Nanobody variants against a Bacteroidota anti-sigma factor antagonist

The target is an anti-sigma factor antagonist from Bacteroidota: MDFKIDKLDGFMVVKVLKEKLDTNIAPNLKSEIVLLSGNGEKNILLDLSQCNYCDSSGLSSILVANRLCKNADGVFIISGLQPAVERLIAVSQLDTVLNIAPDVEDGIQMMRQSIGEK

The starting nanobody, numbered sequentially along its chain, is: QVQLVESGGALVQPGGSLRLSCAASGFTVNLAFMRWYRQAPGKEREWVATISSINGLTAYEDSVKGRFTISRDDARNTVYLQMNSLKPEDTAVYYCAKVDGGGGGSGRVSSWGQGTQVTVSS

Here is the predicted structure of the unmutated complex.
């Protein structure tokens, strides 16, 4: 299993179960997000707490997820960034366009407030 | 050396307002995740609010939503908690906390302030 997907009230939590979000699983993550979006899911919390590595393929899948949620007038939040992944996002200046939570628990509360205030 | 110094705690009447400040040194506030916690006598320390790094996304504990606002002033390297419509139940020592971002998803507090006492009574 590459991902664990849980539905909460009004949003999906997608956890990446592999240590590397790279070319081996990033296309599968993108496909899962596209499927969720096609089923009307526009609010997604991505939990990367098990990932210690992400490459450009992984980053592309994250950006697709963000765009799909934004285009549907929904919310995309990522959480649990380990140091190497956090650095990649920062040097790419994507920390200014992505909603980042320090852990999944904060991410859930931020999501609930974002969708409840709309 | 990371330091967090809270101020602004006071005795106020129910329905009153206070603004707490957390002056930070040793790190840049907007590059960190910052939280407020509170601890009432005889109770566990509880989470109150979070402000995320950079874009400043916020979250609040249910009992304070709509009454409390977390914010920061990046130029002063300071985090605030604006508390409105205060109730006796808000009586506690309030703590500012710096959170290690990401770190395998732990979200652990790496540094605490010493706390500031807020008392709400008539």
């Amino acid at each position: 299993m590459d991902f664990k997907i849980d539905k909460l009230d009004g949003f999906m939590v997608v956890k990446v179960l592999k240590e590397k979000l790279d070319t081996n699983i990033a296309p599968n993550l993108k496909s899962e997000i596209v499927l969720l979006s096609g089923n009307g899911e526009k609010n997604i919390l991505l939990d990367l707490s098990q990932c210690n590595y992400c490459d450009s393929s992984g980053l592309s899948s994250i950006l697709v997820a963000n765009r799909l949620c934004k285009n549907a007038d929904g919310v995309f939040i990522i959480s649990g960034l380990q140091p190497a992944v956090e650095r990649l996002i920062a040097v790419s200046q994507l920390d200014t366009v992505l909603n980042i939570a320090p852990d999944v628990e904060d991410g859930i509360q931020m999501m609930r407030q974002s969708i409840g205030e709309k | 050396q990371v330091q967090l110094v809270e101020s602004g705690g006071a005795l106020v009447q129910p329905g009153g307002s206070l603004r707490l400040s957390c002056a930070a040194s040793g790190f840049t506030v907007n590059l960190a995740f910052m939280r407020w916690y509170r601890q009432a006598p005889g109770k566990e320390r509880e989470w109150v609010a979070t402000i995320s790094s950079i874009n400043g996304l916020t979250a609040y504990e249910d009992s304070v939503k709509g009454r409390f606002t977390i914010s920061r002033d990046d130029a002063r390297n300071t985090v605030y908690l604006q508390m409105n419509s205060l109730k006796p139940e808000d009586t506690a020592v309030y703590y500012c906390a710096k959170v290690d971002g990401g770190g395998g998803g732990s979200g652990r507090v790496s540094s605490w302030g010493q706390g500031t006492q807020v008392t709400v009574s008539s």

All structures and outcomes here are computer predictions, with nothing measured in the laboratory.

Round 1 puts glycine in place of Ile54 in the binder's CDR2, and predicted affinity decreases. The isoleucine rests against target Asp95, whereas the glycine variant cannot be placed reliably on the target. Losing the side chain probably removes useful packing and may also loosen the loop.

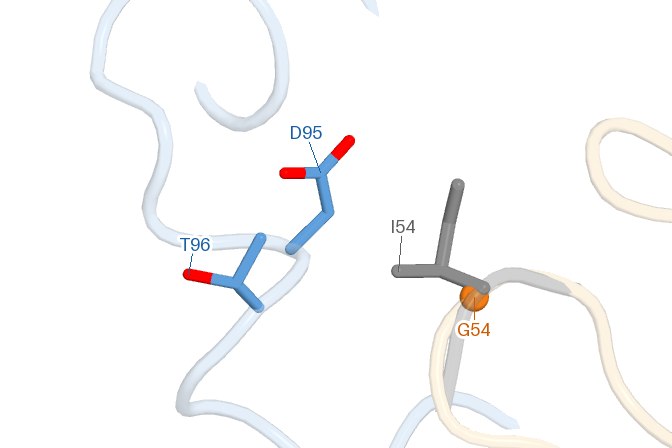
Glycine in place of Ile54, overlaid on the earlier pose near target Asp95 and Thr96, with the old residue gray, the new one orange and the target's residues blue. The close-ups each come from a single predicted structure, whose polar contacts are dashed; a bond that most other predictions lack is treated as absent in the text.

Round 2 tries leucine in place of Ile54 and comes out behind the starting design in the prediction. Although leucine matches isoleucine in size and hydrophobicity, no dependable binding arrangement emerges. Together with the glycine result, this suggests that the fit against target Asp95 depends on isoleucine's particular shape.

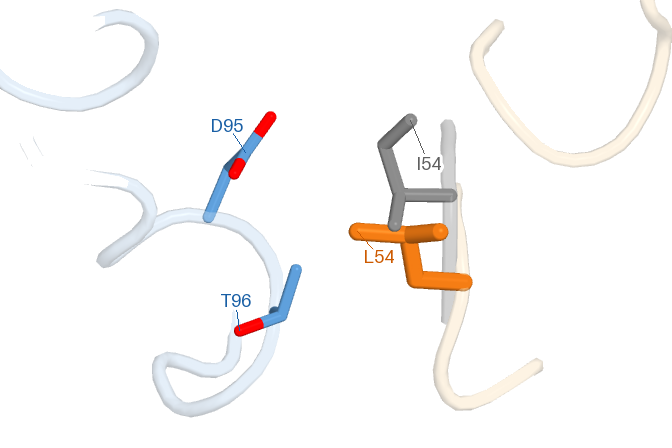
Leucine in place of Ile54, beside target Asp95 and Thr96.

In round 3, valine in place of Thr50 in CDR2 is predicted to be deleterious. Threonine lies against target Asp106 and Met110, offering a hydroxyl and a methyl to a partly polar surface. Valine keeps the shape but lacks the hydroxyl, a plausible reason why its complex is uncertain.

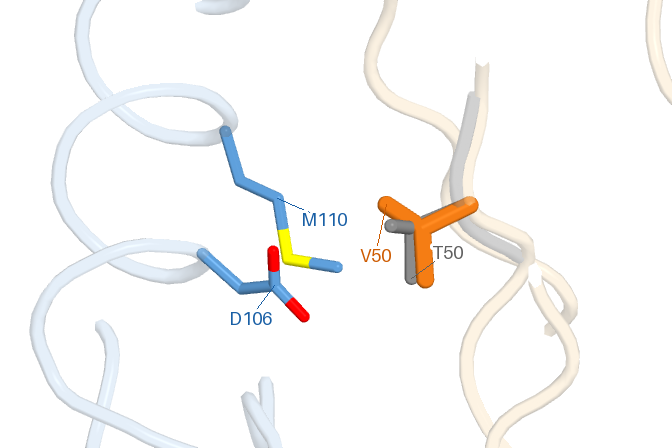
Valine in place of Thr50, overlaid on the earlier pose near target Asp106 and Met110.

With histidine in place of Thr50 in round 4, the modelled interface deteriorates. The binder has no clear position on the target. Histidine can form hydrogen bonds, but its ring may be too large for the space beside target Asp106 and Met110.

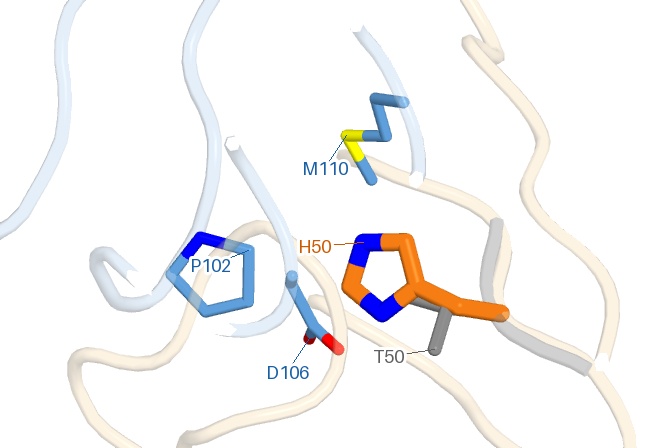
Histidine in place of Thr50, overlaid on the earlier pose near target Pro102, Asp106 and Met110.

Round 5, leucine in place of Asn55 in CDR2, scores below the starting design. The asparagine hydrogen-bonds to target Asn99, which a leucine side chain cannot do. That loss may explain why the variant finds no convincing placement.

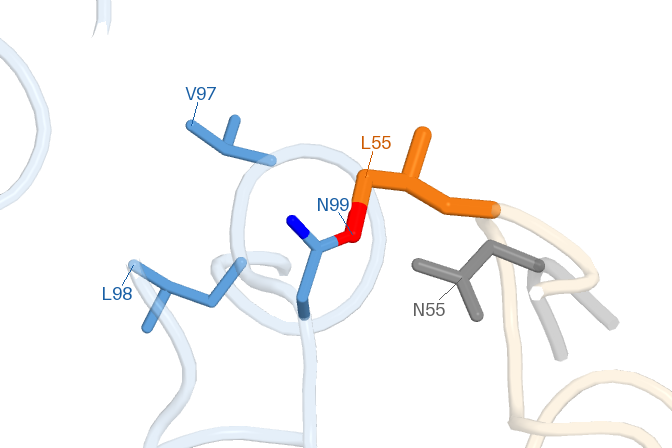
Leucine in place of Asn55, beside target Val97, Leu98 and Asn99.

Round 6 puts arginine in place of Asn30 in CDR1, and predicted affinity increases greatly. Neither residue keeps a consistent contact with the target, so direct contacts do not explain the gain. The Arg30 variant becomes the running best.

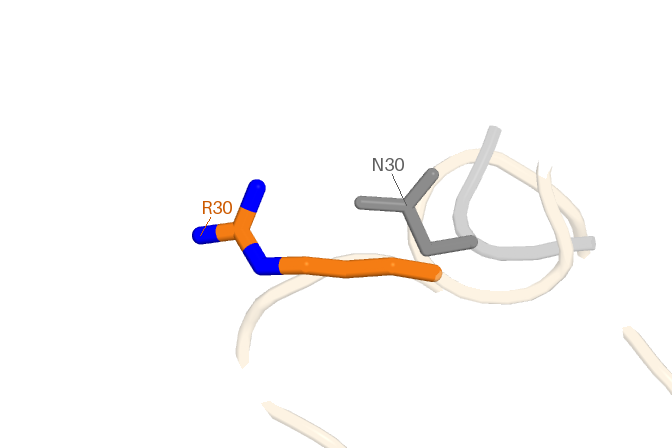
Arginine in place of Asn30, with no target residue near enough to draw.

Round 7 tries proline in place of Asn55 and comes out far behind in the prediction. In the running best, this asparagine hydrogen-bonds to target Asn99 and the backbone of target Leu98. The proline variant has no trustworthy pose. Like leucine, proline lacks the side-chain amide, and it may also distort the loop.

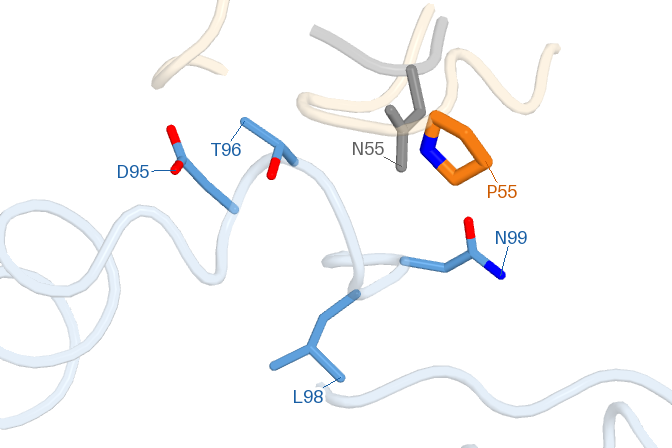
Proline in place of Asn55, beside target Asp95, Thr96, Leu98 and Asn99.

Isoleucine in place of Thr50, in round 8, is predicted to be strongly deleterious. The threonine of the running best hydrogen-bonds to target Asp106 while touching Met110, and with isoleucine the complex is poorly defined. All three replacements point toward a need for a small side chain bearing a hydroxyl.

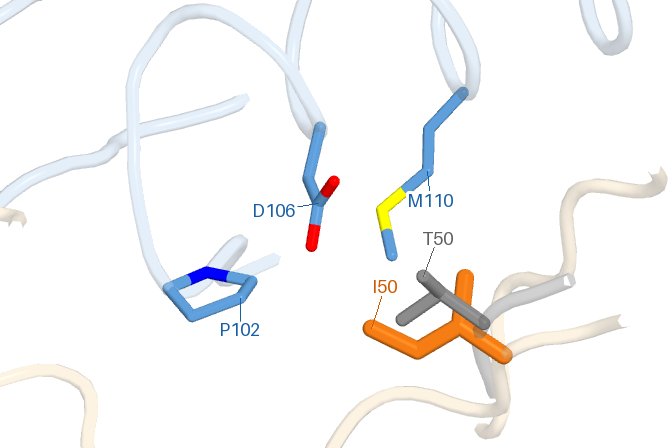
Isoleucine in place of Thr50, beside target Pro102, Asp106 and Met110.

In round 9, with serine in place of Arg35 in CDR1, predicted affinity decreases sharply. Arginine forms salt bridges with target Asp103 and Asp106. Serine is uncharged and probably too short to span this acidic pair, and the variant is not reliably positioned.

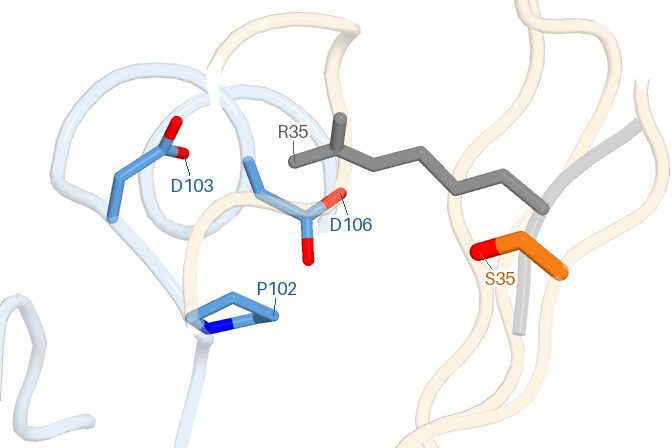
Serine in place of Arg35, beside target Pro102, Asp103 and Asp106.

Round 10 puts leucine in place of Phe33 in CDR1 and scores far below the running best. The phenyl ring covers target Ile100, Ala101 and Pro102, while leucine leaves the binding geometry unresolved. This nonpolar stretch seems to favor a broad, flat partner over a smaller, branched one.

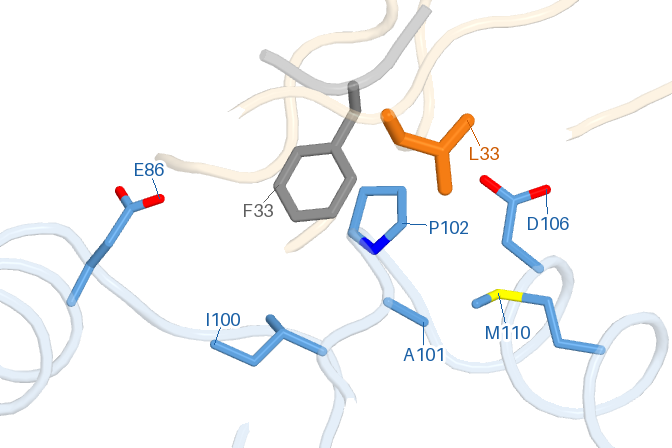
Leucine in place of Phe33, with target residues including Ile100, Ala101 and Pro102.

With phenylalanine in place of Gly101 in CDR3, in round 11, the modelled interface improves greatly. Glycine only grazes target Leu81, Glu86 and Pro102, whereas the ring settles against these and target Ile100. Binder Gly107 also gains a hydrogen bond between its backbone and that of target Pro102. The ring probably fills a largely nonpolar gap and helps seat the loop. Phe101 joins Arg30 in the running best.

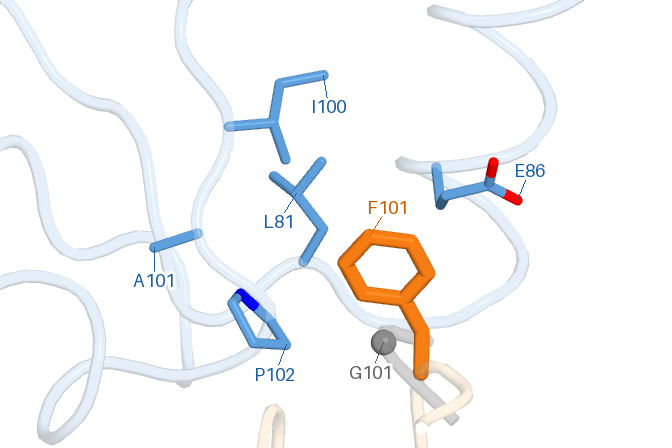
Phenylalanine in place of Gly101, beside target Leu81, Glu86, Ile100 and Pro102.

Round 12, tryptophan in place of Phe101, comes out far behind in the prediction. The phenylalanine's packing against target Leu81, Glu86, Ile100 and Pro102 gives way to an uncertain complex. Both residues are aromatic, so the larger indole may simply exceed the available room.

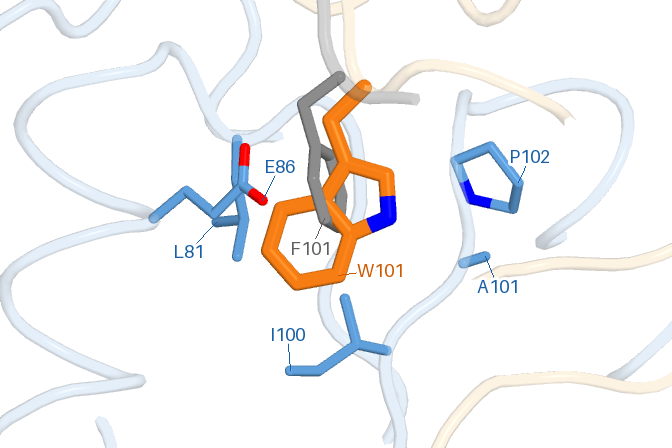
Tryptophan in place of Phe101, beside target Leu81, Glu86, Ile100 and Pro102.

In round 13, proline in place of Gly103 in CDR3 is predicted to be beneficial. The glycine brushes target Pro83 and the proline has no lasting contact, so the gain is not explained by packing. Proline may stiffen this glycine-rich loop in a suitable shape. Pro103 is carried forward.

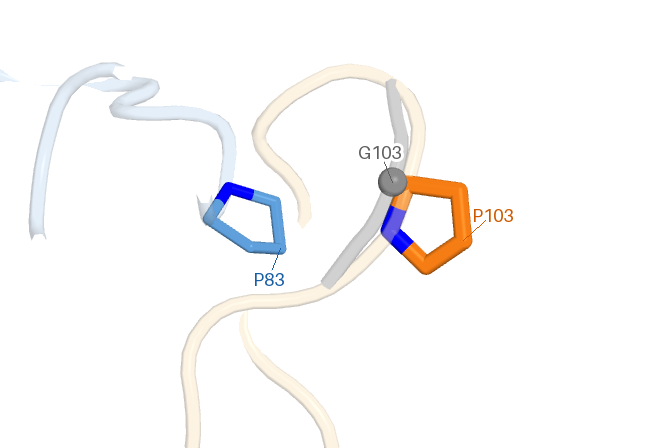
Proline in place of Gly103, near target Pro83.

Round 14 puts valine in place of Gly105 in CDR3, and the modelled interface deteriorates severely. The glycine skims target Ser49, Gly80, Leu81, Gln82, Pro102 and Asp103, while the valine variant has no settled placement. The loop probably passes too close to this surface to accommodate a branched side chain.

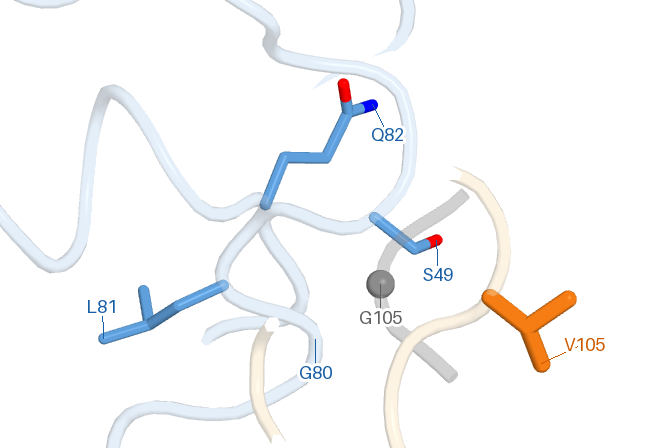
Valine in place of Gly105, overlaid on the earlier pose near target Ser49, Gly80, Leu81 and Gln82.

Arginine in place of Phe101, in round 15, scores below the running best. Arginine still lies against target Leu81, Glu86 and Pro102 and adds a salt bridge to Glu86. However, contact with target Ile100 disappears, as does the backbone bond from binder Gly107 to target Pro102. The new charge pair apparently does not make up for the ring's fit.

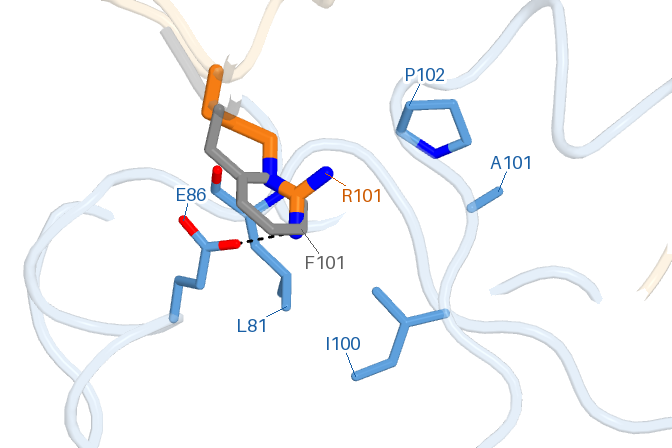
Arginine in place of Phe101, beside target Leu81, Glu86, Ile100 and Pro102.

Round 16 tries arginine in place of Gly107 in CDR3, and predicted affinity decreases steeply. Glycine uses its backbone to hydrogen-bond with target Pro102 and Asp103, whereas arginine merely leans on Asp103. Binder Gly105 gains a backbone bond to target Ser49, but binder Phe101 loses touch with target Ile100, which suggests that the loop shifts.

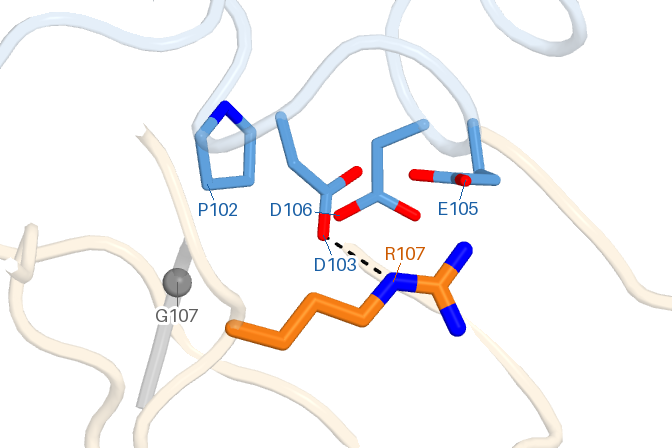
Arginine in place of Gly107, beside target Pro102, Asp103, Glu105 and Asp106.

In round 17, asparagine in place of Gly107 is predicted to be strongly deleterious. Asparagine touches and hydrogen-bonds to target Asp103, but the backbone bond to target Pro102 is lost, along with the contact between binder Trp47 and target Gln109. Both substitutions here give up the Pro102 bond, so it may require a close approach or backbone conformation that glycine allows.

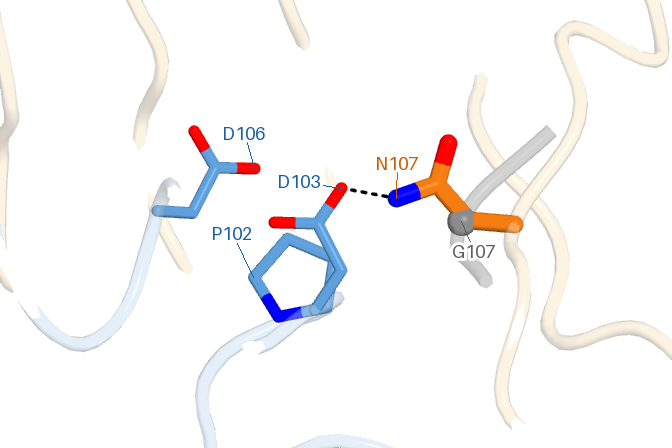
Asparagine in place of Gly107, beside target Pro102, Asp103 and Asp106.

Round 18 puts glycine in place of Phe101 and scores far below the running best. A backbone hydrogen bond to target Glu86 replaces all the ring's packing, and binder Trp47 parts from target Gln109. This reversal of round 11 suggests that the ring still matters with Pro103 in the loop.

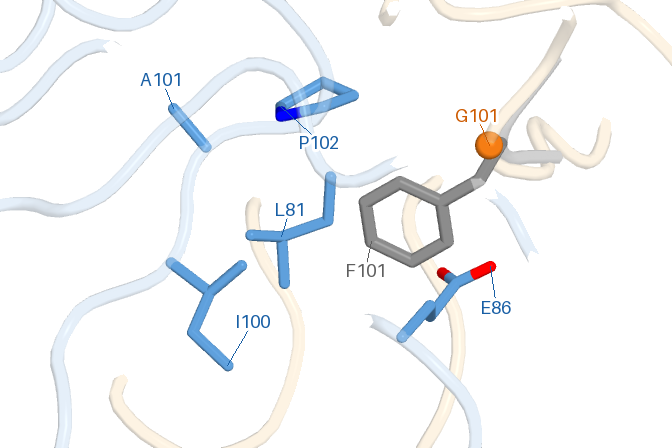
Glycine in place of Phe101, beside target Leu81, Glu86, Ile100 and Pro102.

The overall best is the round 13 design, carrying Arg30, Phe101 and Pro103. It comes out far ahead of the start in the prediction, and its interface is modelled with confidence.

Its sequence is: QVQLVESGGALVQPGGSLRLSCAASGFTVRLAFMRWYRQAPGKEREWVATISSINGLTAYEDSVKGRFTISRDDARNTVYLQMNSLKPEDTAVYYCAKVDFGPGGSGRVSSWGQGTQVTVSS

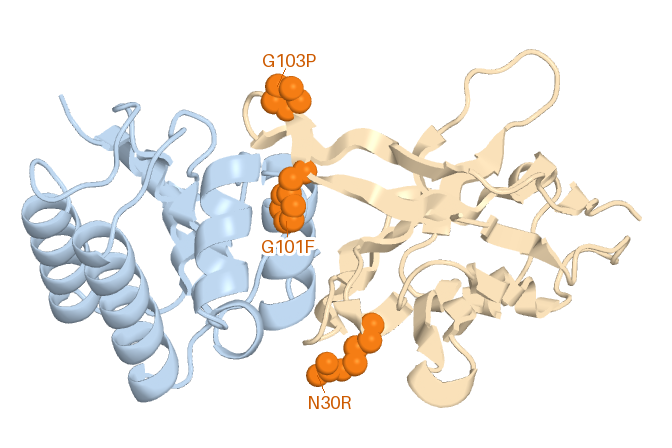
The final complex, with the target pale blue, the binder pale orange and the side chains of Arg30, Phe101 and Pro103 as orange spheres.

The predictions favor a binder that covers target Ile100 to Pro102 with phenylalanines at positions 33 and 101, the latter also reaching target Leu81 and Glu86. They favor arginine at binder position 35 to pair with target Asp103 and Asp106. In CDR2 they prefer threonine's hydroxyl at 50 for target Asp106, isoleucine's shape at 54 for target Asp95 and Thr96, and asparagine's amide at 55 for target Leu98 and Asn99. Binder Arg30 and Pro103 are favored without any persistent contact. Binder Trp47, Ser52, Leu57, Ala59 and Tyr60 add packing, mainly along the target helix bearing Gln109, Met110 and Gln113, but their preferences are untested.

The predictions argue against the side chains tried at binder Gly105 and Gly107, against nonpolar replacements for Thr50 and Asn55, and against either enlarging or removing the ring of Phe101. In CDR3, they favor keeping that ring's packing and the Gly107 backbone bond to target Pro102 over trading them for a new salt bridge or hydrogen bond.